The starting design is a 93-residue minibinder that lays its second and third helices against a Bordetella gamma-glutamylcyclotransferase AIG2-like domain-containing protein.

Target sequence: MDTYVFVYGTLRRGEINDLAAAAARAGLPAPEYAGAAQLRGRLYDFGDWPGLLPDPDGLPVTGDVYRIDPALLPMMDAIEEYDPAGGSCFVRRRLRLAVAGRELDCYYYPIDPAHIGDAIRTEATDWITHRKSRQG

Starting design: QKLSYKEQIEIFMERLEEASFEYEEEAEESEDEGEKKRAKREKRIAKAFYRFLKAVSERKMSEESLEALRNFVLFLLKRRGSKVFLLILERQE

Binder A48, F49, F52 and A55 meet the target helix carrying P74, M75 and A78, while binder F72 lies against target A22, R25, A26 and M75. Around this largely nonpolar patch, binder R41 and R80 form salt bridges with target E81, and binder R59 with target D69. All structures and changes in binding here come from computation, not measurement.

Each mutant carries a substitution in the binder and is compared with the baseline, the best design so far.

Q: What does R44F, in helix 2, do?

A: The predicted effect is negative. Arginine lies along target loop residues D83 and S88, whereas phenylalanine reaches only D83, and binder R80 loses a hydrogen bond to the backbone of target I79. A nonpolar ring probably suits this polar loop poorly.

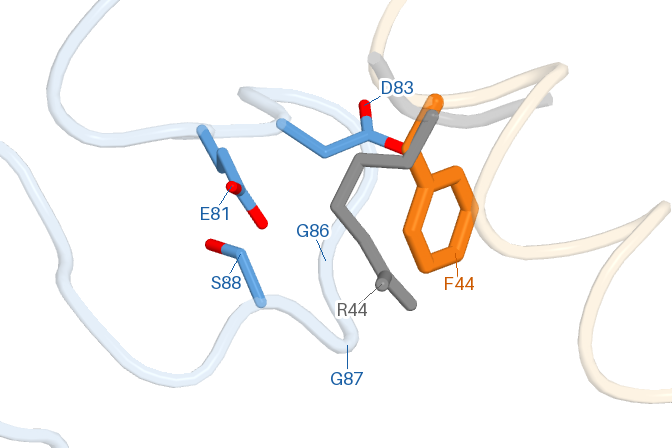
R44F near target D83 and S88, with the old side chain gray, the new one orange and target residues blue. The close-ups each come from a single predicted structure, whose polar contacts are dashed; the discussion ignores those that don't recur across predictions.

Q: How does F52E, also in helix 2, fare?

A: This mutant is expected to be a much weaker binder. Phenylalanine covers target P74, M75 and A78; with glutamate, the binder cannot be placed reliably. Burying a charge against those nonpolar residues is likely to be costly.

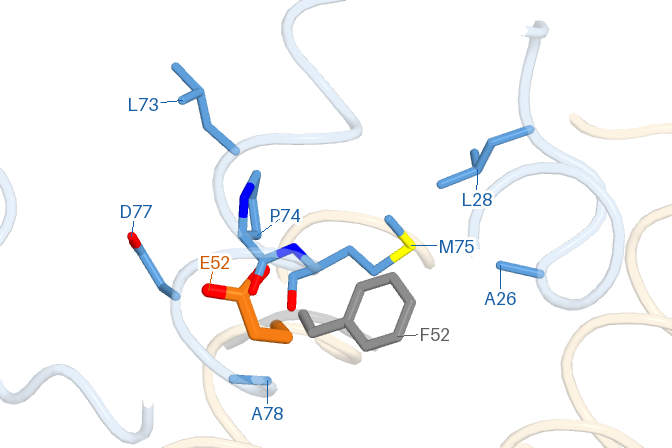
F52E overlaid on the baseline pose, with target P74, M75 and A78.

Q: What happens when R59E reverses a charge in the binder's loop?

A: Predicted binding is essentially unchanged. The salt bridge to target D69 and the contact with target A71 both disappear, suggesting that this pairing adds little.

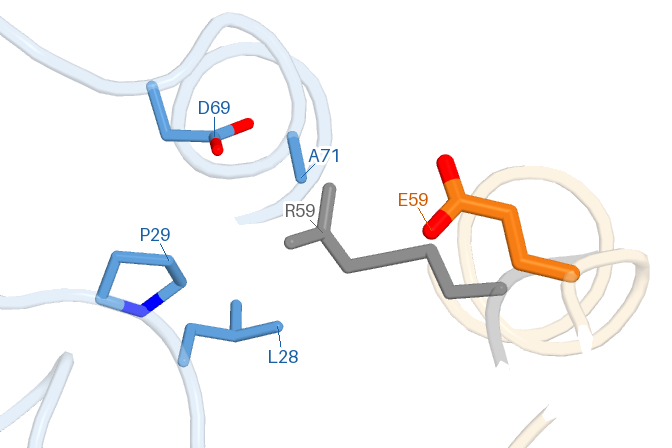
R59E with target D69 and A71.

Q: What follows from F72I, in helix 3?

A: The modelled interaction gets much weaker. Isoleucine still touches target R25 and A26 but misses A22 and M75. Binder F52, A55 and R59 also lose contacts, although binder R44 gains a salt bridge to target D83. The larger ring seems needed to span the two target helices.

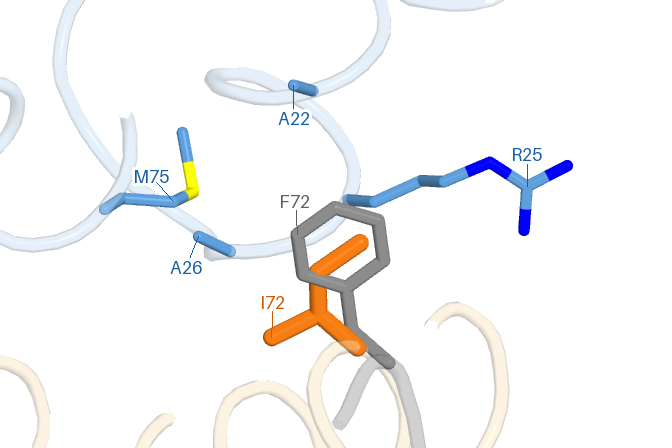
F72I with target A22, R25, A26 and M75.

Q: How does A48N, in helix 2, compare?

A: A weaker binder is expected. Asparagine keeps alanine's contact with target A78 and adds hydrogen bonds to the backbone of target D77 and Y82. However, binder R51 loses its own bond to Y82, and binder F52 leaves A78. New hydrogen bonds may not repay what they displace.

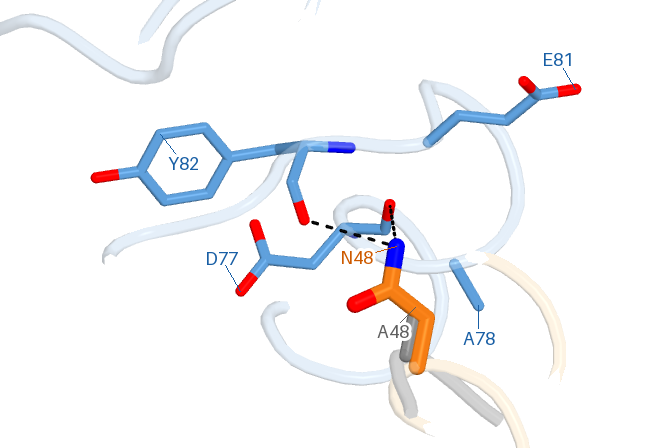
A48N with target D77, A78 and Y82.

Q: What about I45N, a turn earlier on that helix?

A: The predicted effect is neutral. Both side chains rest against target E81, so this contact apparently does not require a hydrophobic residue.

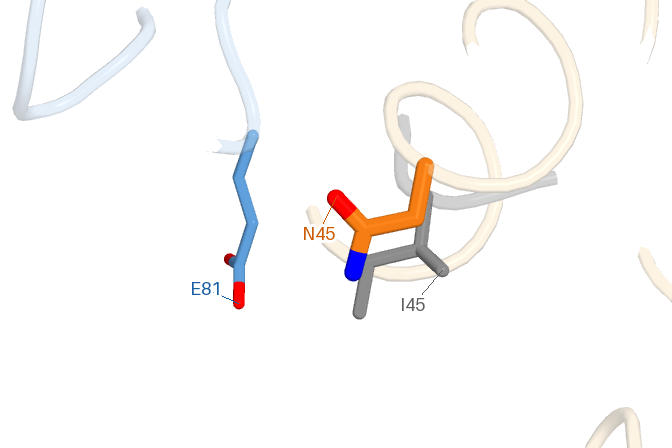
I45N beside target E81.

Q: What does F52L do?

A: The predicted effect is strongly negative. Replacing the ring that covers target P74, M75 and A78 leaves no dependable model of the complex. Leucine is also nonpolar, so size or flatness probably matters too.

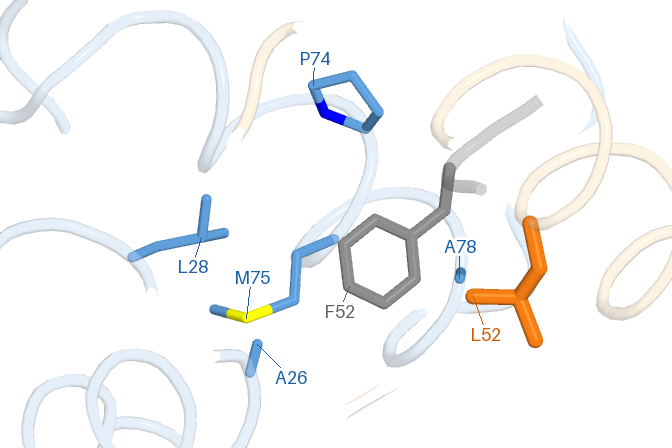
F52L overlaid on the baseline pose, with target P74, M75 and A78.

Q: How does R80K, in helix 3, turn out?

A: The modelled interaction gets stronger, and this mutant becomes the baseline. Lysine retains the salt bridge to target E81 and the hydrogen bond to the backbone of target I79. It gives up arginine's bond to target A78 but nestles against I79 and E81. Its slimmer tip may fit better while supplying the same charge.

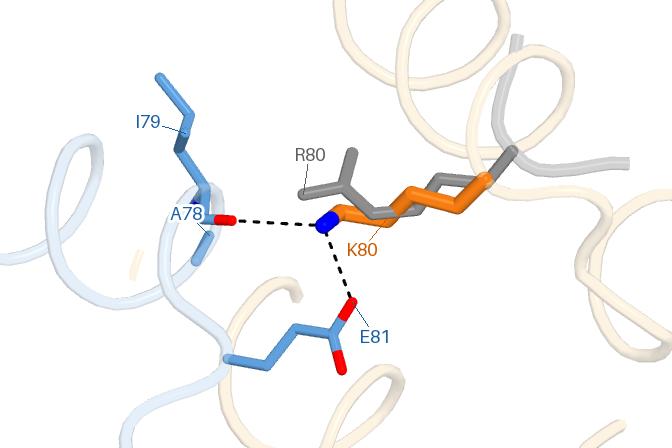
R80K with target A78, I79 and E81.

Q: With K80 in place, what does R51H do in helix 2?

A: The modelled interaction holds level. Arginine leans on target P84, while histidine only grazes target P74, so the P84 contact appears dispensable.

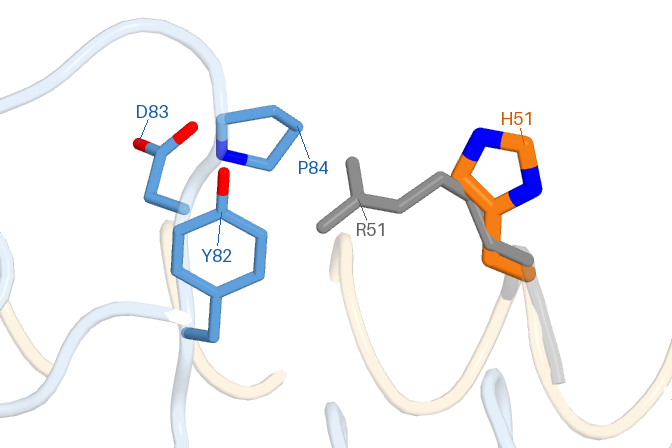
R51H with target Y82, D83 and P84.

Q: And R51Q?

A: No real change is predicted. Glutamine likewise trades target P84 for a faint touch on target P74, suggesting that neither arginine's length nor its charge is essential here.

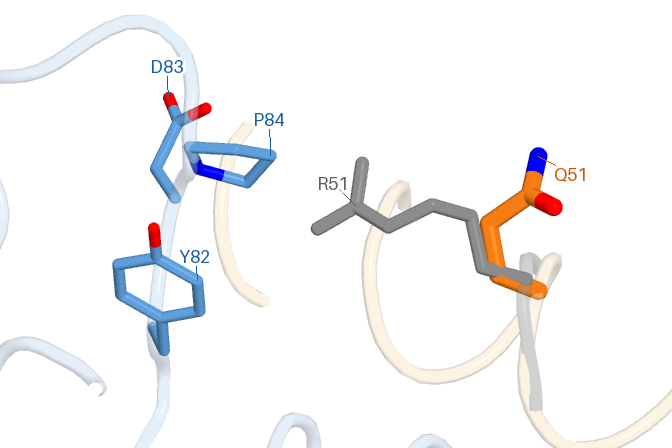
R51Q with target Y82, D83 and P84.

Q: What comes of K40E, a charge reversal in helix 2?

A: This mutant is expected to be a stronger binder, and K40E joins R80K in the baseline. Neither side chain makes a lasting contact with the target, so contacts do not explain the gain. An effect on the binder's own helix or overall charge is possible.

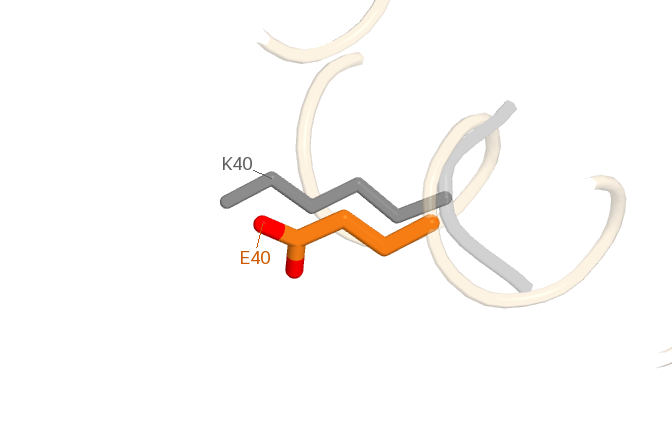
K40E, with no target residue near enough to draw.

Q: What does M61A do in the binder's loop?

A: Expected binding stays about the same. Methionine only brushes target A26 and G27. Alanine loses that touch, and binder R59 leaves target L28, at no evident cost.

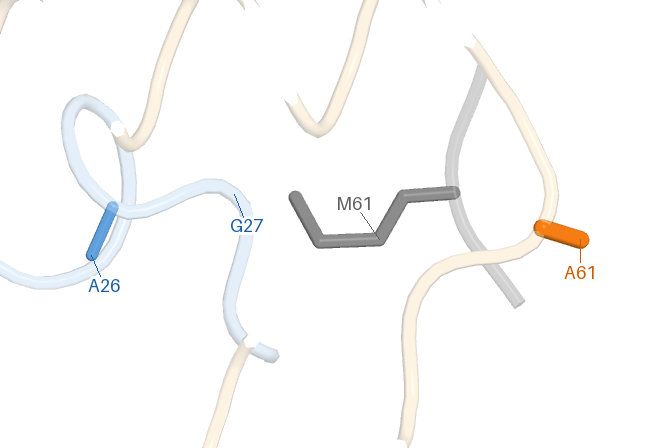
M61A with target A26 and G27.

Q: How does F49H, in helix 2, fare?

A: Its predicted effect is neutral. Histidine preserves the contact with target A78, while other binder residues gain some contacts and lose others. A smaller, more polar ring seems adequate here.

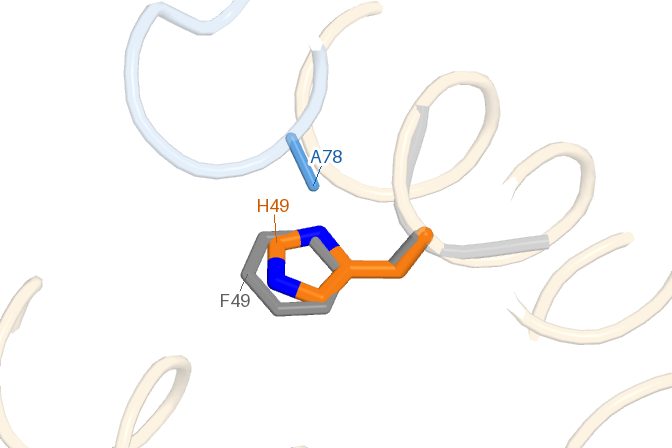
F49H beside target A78.

Q: Back in the loop, what about M61F?

A: The modelled interaction gets weaker. Phenylalanine skims target A26 and G27 just as methionine does. Binder R59 loses target L28, but that also happens with the neutral M61A, so the contacts leave this result unexplained. The loop may accommodate a rigid ring poorly.

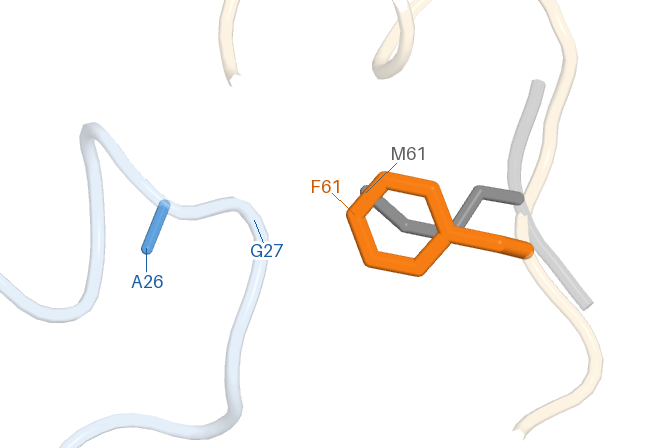
M61F with target A26 and G27.

Q: What happens with K80Y, in helix 3?

A: A far weaker binder is expected. Tyrosine keeps the backbone hydrogen bond to target I79 and still lies against I79 and E81, but the salt bridge is gone. Binder R79 also loses its bond to the backbone of target I16. Since both lysine and arginine do better, positive charge is probably what matters.

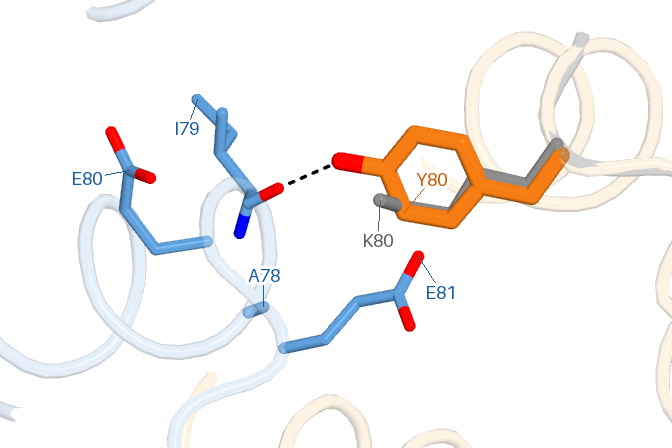
K80Y with target I79 and E81.

Q: How does F52I compare?

A: The modelled interaction weakens sharply. In this baseline, phenylalanine spans target A26, P74, M75 and A78; with isoleucine, no trustworthy binding arrangement emerges. As with leucine, a branched aliphatic side chain apparently cannot stand in for the ring.

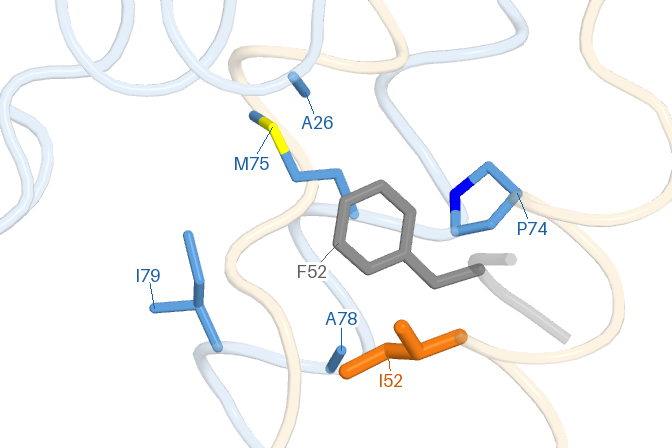
F52I overlaid on the baseline pose, with target A26, P74, M75 and A78.

Q: What does R51H do now that the baseline includes E40?

A: Again the predicted effect is neutral. Here arginine both touches target P84 and hydrogen-bonds to the backbone of target Y82. Histidine exchanges these for a glancing contact with target P74, so even the hydrogen bond seems to contribute little.

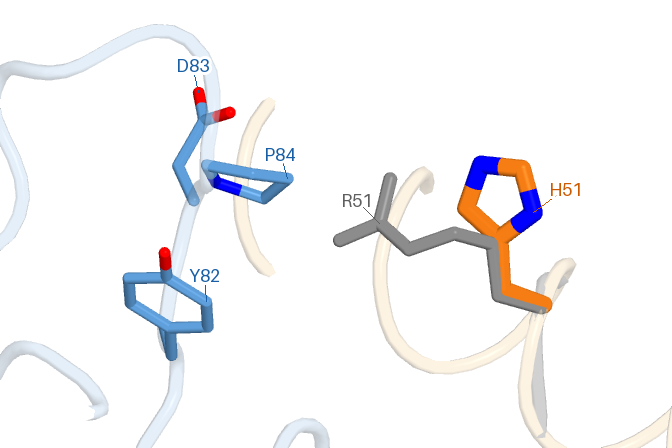
R51H beside target Y82, D83 and P84.

Q: What follows from A55G, in helix 2?

A: Binding is expected to be much the same. Glycine lacks the methyl group that meets target P74, and that small contact appears expendable.

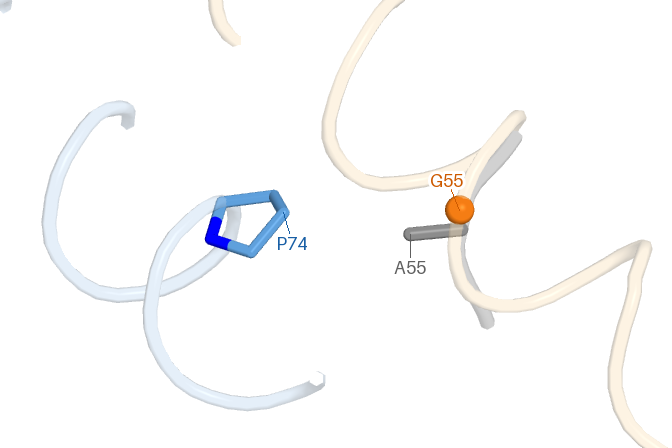
A55G beside target P74.

The best design overall is K40E/R80K, which is expected to be a much stronger binder than the starting design and has a confidently modelled interface.

Final design: QKLSYKEQIEIFMERLEEASFEYEEEAEESEDEGEKKRAEREKRIAKAFYRFLKAVSERKMSEESLEALRNFVLFLLKRKGSKVFLLILERQE

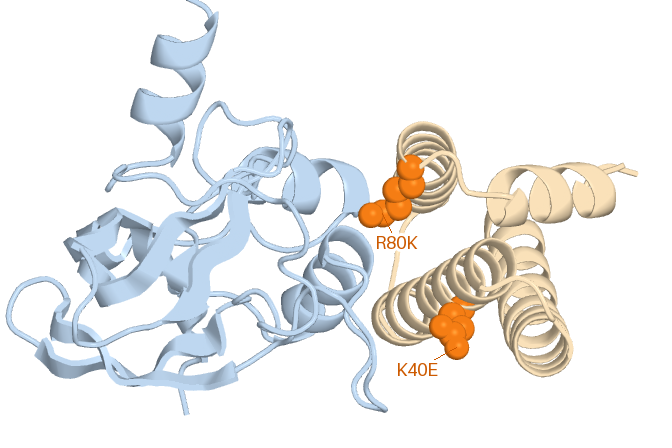
The final complex, with the target pale blue, the binder pale orange and the K40E/R80K side chains as orange spheres.

Against this target, the predictions favor two aromatic anchors on the binder: F52 over target A26, P74, M75 and A78, and F72 against target A22, R25 and A26. They also favor a positive charge at binder position 80 facing target E81, with lysine ahead of arginine. In binder helix 2, they prefer arginine to phenylalanine at 44, alanine to asparagine at 48, and glutamate to lysine at 40, although that position has no steady target contact.

Binder positions 45, 49, 51, 55 and 59 tolerate the substitutions tried, without predicted gain. The changes to avoid most are replacing either anchor ring with an aliphatic side chain, putting an acid at 52, and exchanging the charge at 80 for tyrosine. Phenylalanine at binder loop position 61 carries a smaller predicted penalty.